Scientist: The target is a bacterial carbonic anhydrase: MSEKTFSTVITCMDGRVQLPVNEWMQNQYNTPYVDTITAAGPEKVILAGAASEVDSMKEKITISCDAHGSEVVAVAGHHDCAGNPVGREQKIEEIKQAVEAVQSWGFPVQVVGLYVNEKWEVKTI

The starting minibinder is: QHNFSKKEQKEITARYFFLKPIFDFLRREARRLFPYHQKYEALNGKGLSKYEVKMYKLFKKLYPILQKVATPYLPVKKLYHEILQ

The two are predicted to dock like this:
Amino acid sequence: MSEKTFSTVITCMDGRVQLPVNEWMQNQYNTPYVDTITAAGPEKVILAGAASEVDSMKEKITISCDAHGSEVVAVAGHHDCAGNPVGREQKIEEIKQAVEAVQSWGFPVQVVGLYVNEKWEVKTI
Amino acid sequence: QHNFSKKEQKEITARYFFLKPIFDFLRREARRLFPYHQKYEALNGKGLSKYEVKMYKLFKKLYPILQKVATPYLPVKKLYHEILQ
């Protein structure tokens, strides 16, 4: 029972970040399972996406938090993102803003921001 | 990181048991107050009773505290479980 825990990440659909982000979540929170919510440029979708797409994210966070007991939701943006092709400095700022937006949704979880750099290393913001 | 000294194990364990009940309480309260947050947001702050507004305001005060406690707690929880392995 103690080893069956979940964490949650809202991350880009880009295949290059899937393993780095999920492995980082597993190690950081000692959670063998990572509920993964993808979008094309998730920070952009959180900040400026269609209401239906944002509502879909909220529904998945609800399942992760309430049914799976996740204690954390990460928002991960990355270098060279086709869905939101902005420079590094703007990307980091938008991830911070997206964290604030997810916090405003009020789920009983910690909300953290992640940036995946050009070496595909995960950094906390 | 697999082998902590006895001193490190005691320190990690003490921090875990100090933070865990605080985090669990804040999370339980945030979950209890969440419907008031949702109602306030859905109605754009209009048409709520005085009690509902009070509960929303309590949620808004509590939620940042949950974030602040979670910040040290979740890493300590990880370390505690590594000691158990």

Where do they meet?

Colleague: Binder helices 1 and 2 cover the target's G106–V109 loop, the helix end before it and the strand after it. They also reach the G69–E71 loop and the region around Y29. Every structure and change in binding here is predicted, with nothing measured at the bench.

Scientist: With the starting binder as the template, what do F23W, R27K, Y63H and L66R do?

Colleague: This step is predicted to be harmful, and the pose shifts. In helix 1, R27 hydrogen-bonds to the backbone of target S70 and P108, whereas lysine turns to G69 and E71. In helix 2, H63 gives up the tyrosine's hold on target Q103, G106 and F107. New bonds from W23 to target E71 and R66 to target D66 apparently cannot compensate.

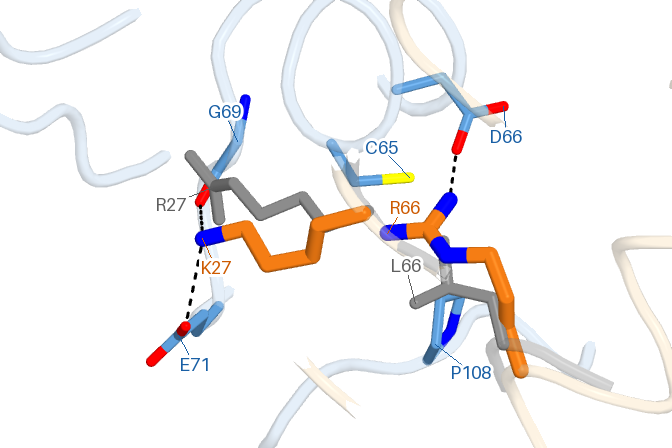
R27K and L66R near target D66, G69, E71 and P108, with the old binder laid onto the new pose (old side chains gray, new orange, target blue). Only one of the repeated predictions is pictured each time, with dashes for its possible hydrogen bonds; some don't hold up in repeat predictions, and the text doesn't count them.

Scientist: And F23A, R27K, A30S and L74F?

Colleague: They score far below the template. A23 no longer reaches target E71. K27 forms a salt bridge with E71, but loses the backbone bonds and sits near the target's positive K4. S30 and F74 keep their predecessors' partners, so suspicion falls on positions 23 and 27.

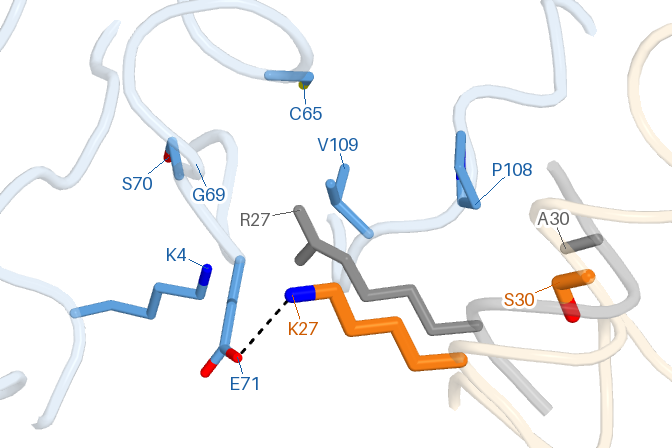
R27K and A30S near target K4, S70, E71 and P108.

Scientist: What about R27A alone?

Colleague: It is predicted to be severely damaging, leaving no reliable pose. Arginine's branched tip can donate hydrogen bonds to separate backbone carbonyls, while its stem rests against target E71 and P108. Alanine can do neither, which suggests R27 anchors the binder between the two target loops.

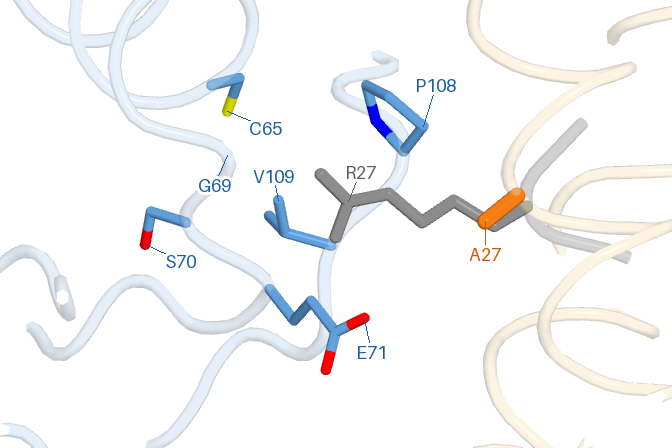
R27A beside target S70, E71 and P108.

Scientist: Next come R27L, F34H, A70T and L74F.

Colleague: The set scores far below the template, and its placement is uncertain. Leucine cannot make R27's hydrogen bonds, which may be explanation enough. The side chains facing target G106 and Q110, F34 and A70, also become more polar, but their share is unknown.

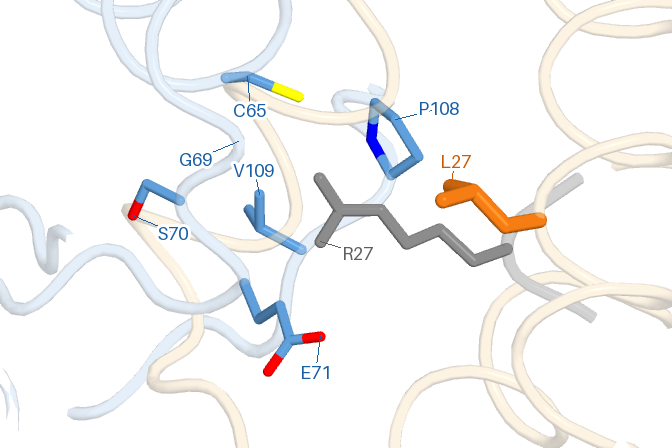
R27L, laid onto the earlier pose, near target S70, E71 and P108.

Scientist: How do K20Q, F23H, F59Y and L74F fare?

Colleague: They are predicted to be helpful, and become the template. In helix 2, Y59 stays against target G106, and its added hydroxyl bonds to that residue's backbone. F74 spreads a larger, flat side chain over target Y29, E71 and Q110. In helix 1, Q20 grazes target K4 and H23 only brushes E71. Binder D24 gains a salt bridge to K4, while R31 loses its own to target D66. No single mutation can claim the gain.

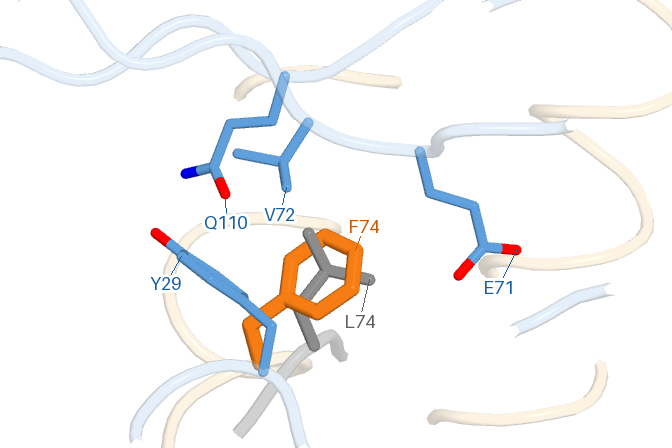
L74F among target Y29, E71, V72 and Q110.

Scientist: From there, D24Q, R31H, T71Q and K77I?

Colleague: The prediction is strongly harmful, with no dependable pose. The mutations remove the charges that pair D24 with target K4 and K77 with target E71. They also shorten R31, which reaches from helix 1 to the backbone of target D66. These losses may add up.

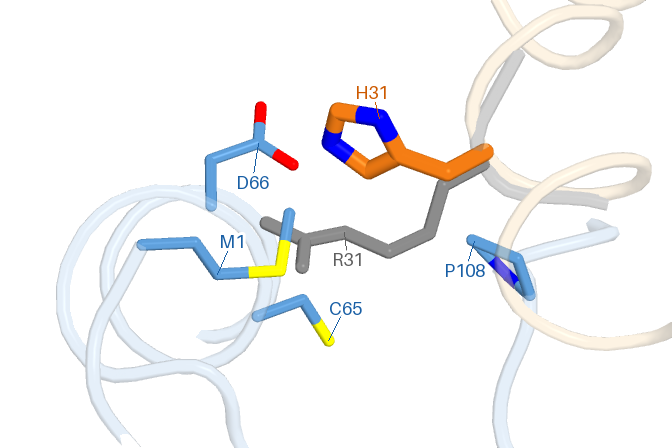
R31H near target C65, D66 and P108.

Scientist: What does H37Y do by itself?

Colleague: It is predicted to be harmless, scoring about level, so the template stays. Either ring, on helix 1, lies against target W105 and G106. The hydrogen bond simply moves from the backbone of W105 to that of S104, apparently an even trade.

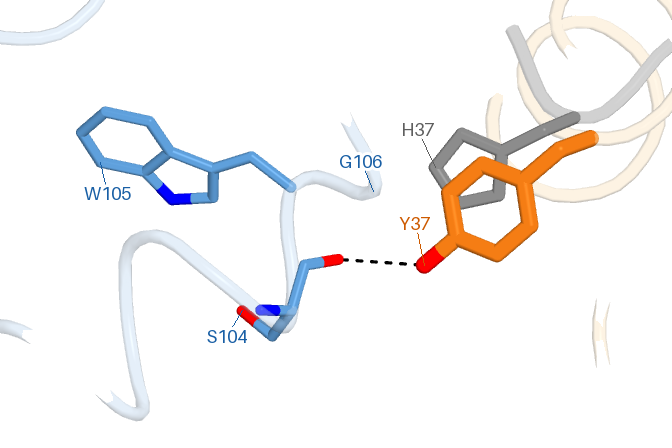
H37Y beside target S104, W105 and G106.

Scientist: Consider F34L, H37Q, Q67H and K77D.

Colleague: That combination falls far below the template and has no trustworthy pose. It removes the rings covering target W105–P108, and replaces Q67, whose amide suits the backbone of target V109 and V111. Aspartate at 77 would also put a negative charge by target E71. Any of these could contribute.

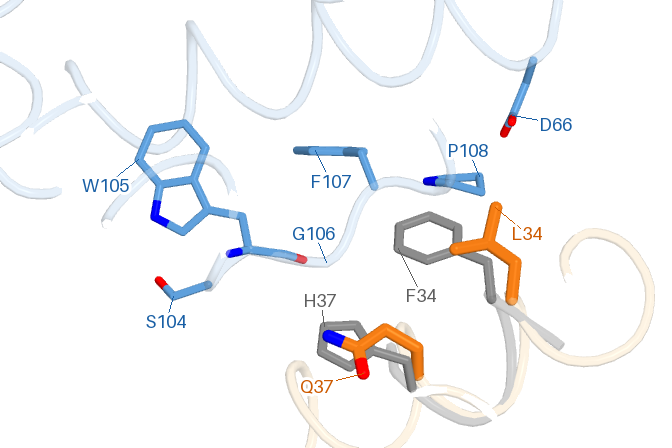
F34L and H37Q, laid onto the earlier pose, along target S104–P108.

Scientist: And R31Y, Y63F, Q67R and K77M?

Colleague: They are predicted to be very damaging, with the binder's position unresolved. F63 lacks the hydroxyl for bonding to the backbone of target Q103, and M77 lacks the charge for E71. Arginine at 67 is longer than glutamine and cannot accept hydrogen bonds, so it may fit the target strand poorly. R31's backbone bond is at risk too.

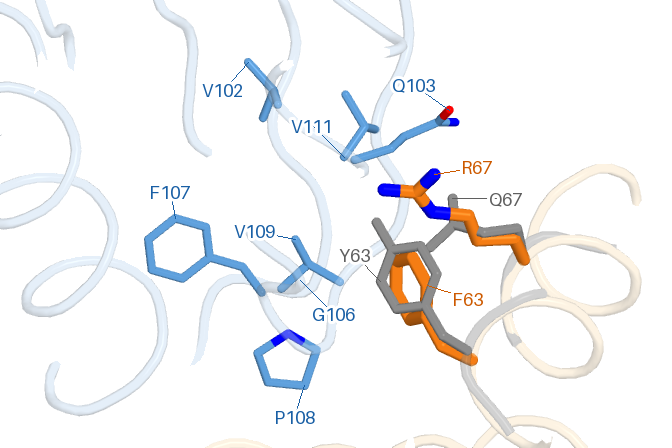
Y63F and Q67R, laid onto the earlier pose, near target Q103, G106, V109 and V111.

Scientist: What happens with P75A?

Colleague: It scores above the template and is carried forward. The proline only skims target Q28, and alanine makes no lasting contact. Proline lacks the backbone NH that a helix needs, so alanine may let helix 2 settle. That would fit binder Q67 and T71 now engaging target Q110 more closely, and H23 also closes on target E71.

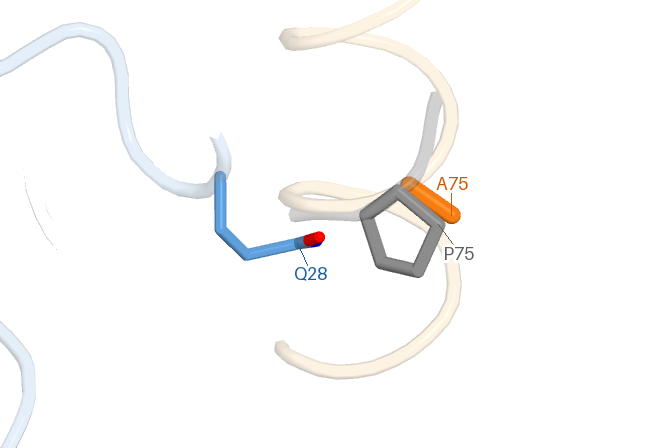
P75A near target Q28.

Scientist: Then D24E, A30L, R31F and K78Y?

Colleague: These are predicted to be highly damaging, and no clear pose emerges. A30 sits against target P108, where leucine may be too bulky. Phenylalanine cannot reproduce R31's side-chain hydrogen bonding. E24 keeps its charge, while Y78 would bring a ring beside target N27 and Q28. The effects cannot be separated.

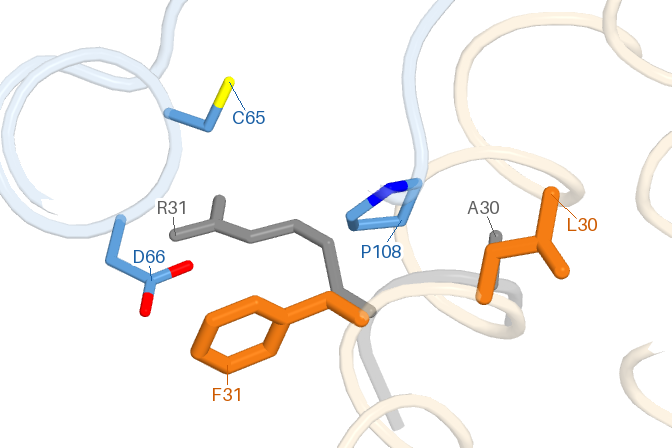
R31F and A30L, laid onto the earlier pose, near target C65, D66 and P108.

Scientist: How about H23F, R31Y, F34L and Y59F?

Colleague: Again the variant scores far below the template, without a credible pose. Positions 23 and 59 revert to their starting residues, removing the hydroxyl that bonds to target G106. Meanwhile both R31 and F34, which flank target P108, are replaced, so the reversions need not be the cause.

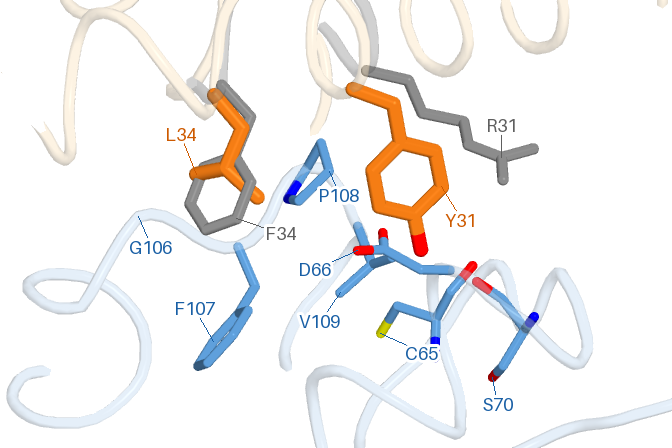
F34L and R31Y, laid onto the earlier pose, near target D66 and G106–P108.

Scientist: What of Y59W, A70M, Y73V and K78A, all in helix 2?

Colleague: The step is predicted to be very harmful, leaving the pose in doubt. Tryptophan and methionine may crowd the places where Y59 meets target G106 and A70 meets Q110. Valine cannot make Y73's hydrogen bond to target K4, and alanine lacks K78's reach toward target N27 and Q28.

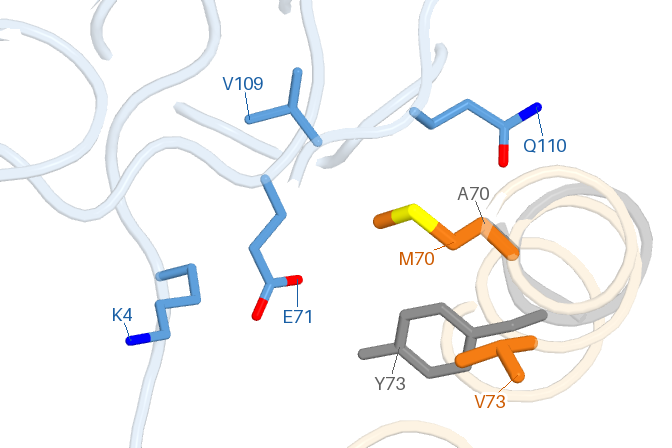
A70M and Y73V near target K4, E71 and Q110.

Scientist: And P21K, F34S, H37Y and M55A?

Colleague: They are predicted to be advantageous, giving a new template. Neither position 21 nor 55 holds the target, though removing proline may steady helix 1. S34 keeps only target P108 of the phenylalanine's partners, and Y37 bonds to the backbone of S104. Binder Q38 and Y59 gain backbone bonds to target G106 and F107, while Y63 switches from Q103 to V109, where Q67 loses its bond. The small serine may allow this rearrangement. H37Y was neutral alone, so the gain probably involves the other mutations.

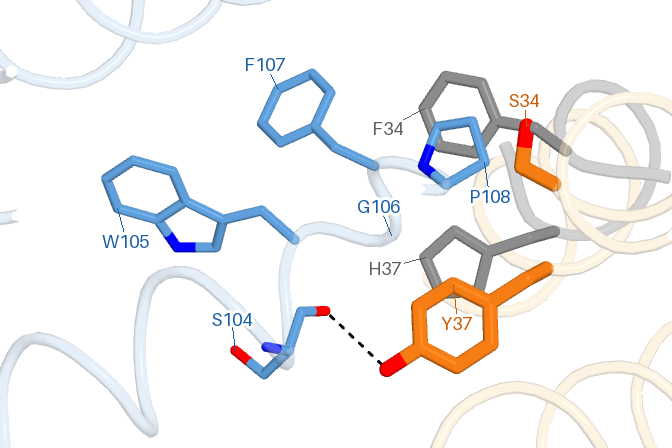
H37Y and F34S along target S104–P108.

Scientist: What does D24S change?

Colleague: It is predicted to be tolerated, with no real gain, so D24 stays. Serine loses the salt bridge to target K4, and binder Y73 lets go of K4 as well. But a negative charge near target E71 also disappears. The effects may cancel, or K4 may matter little.

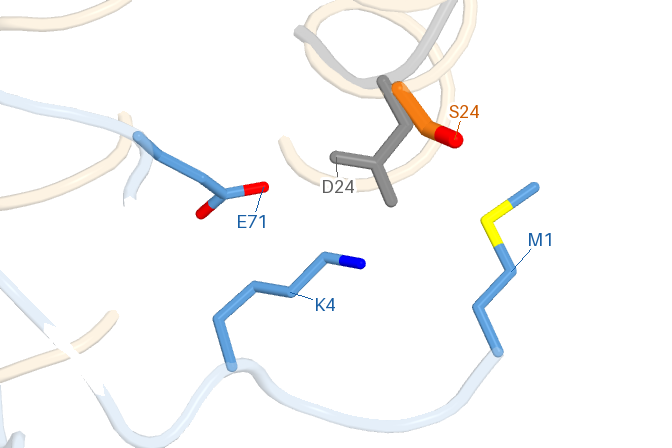
D24S near target K4 and E71.

Scientist: And R31K, Y37L, L66I and K78D?

Colleague: They score far below the template, with no convincing pose. Leucine cannot make Y37's bond to target S104, and R31's fit against target P108 changes despite the preserved charge. L66 and K78 touch the target only lightly, so the contacts may not explain the whole drop.

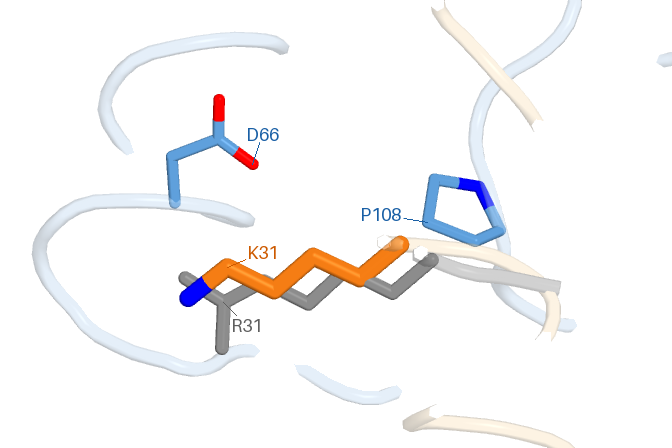
R31K, laid onto the earlier pose, near target D66 and P108.

Scientist: Which design comes out best?

Colleague: The one carrying K20Q, P21K, F23H, F34S, H37Y, M55A, F59Y, L74F and P75A. It scores far above the start, with a confidently predicted interface.

Its sequence is: QHNFSKKEQKEITARYFFLQKIHDFLRREARRLSPYYQKYEALNGKGLSKYEVKAYKLYKKLYPILQKVATPYFAVKKLYHEILQ

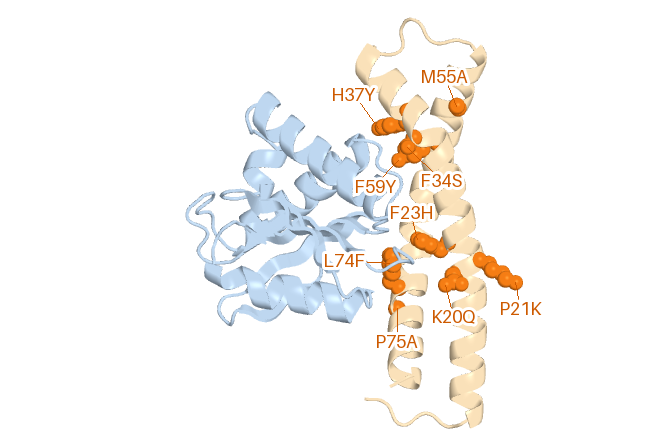
The final complex, with the target pale blue, the binder pale orange and side chains that differ from the start as orange spheres.

Scientist: So what does this target want from a binder?

Colleague: The predictions favor side chains that hydrogen-bond to its exposed backbone. R27, at target S70, is the clearest case, and Y37, Q38, Y59, Y63 and Q67 follow the target from S104 to V111. The best design also has small residues at 30, 34 and 70, against target P108 and Q110, and a broad hydrophobic F74 by target Y29 and V72. Alanine is favored over proline at 75, while 24 accepts serine and 37 takes histidine or tyrosine.

Above all, the predictions argue against replacing R27. They also caution against changing R31, Y63, Q67 or K77, or adding bulk at 30 and 70, though those warnings come only from combined mutations.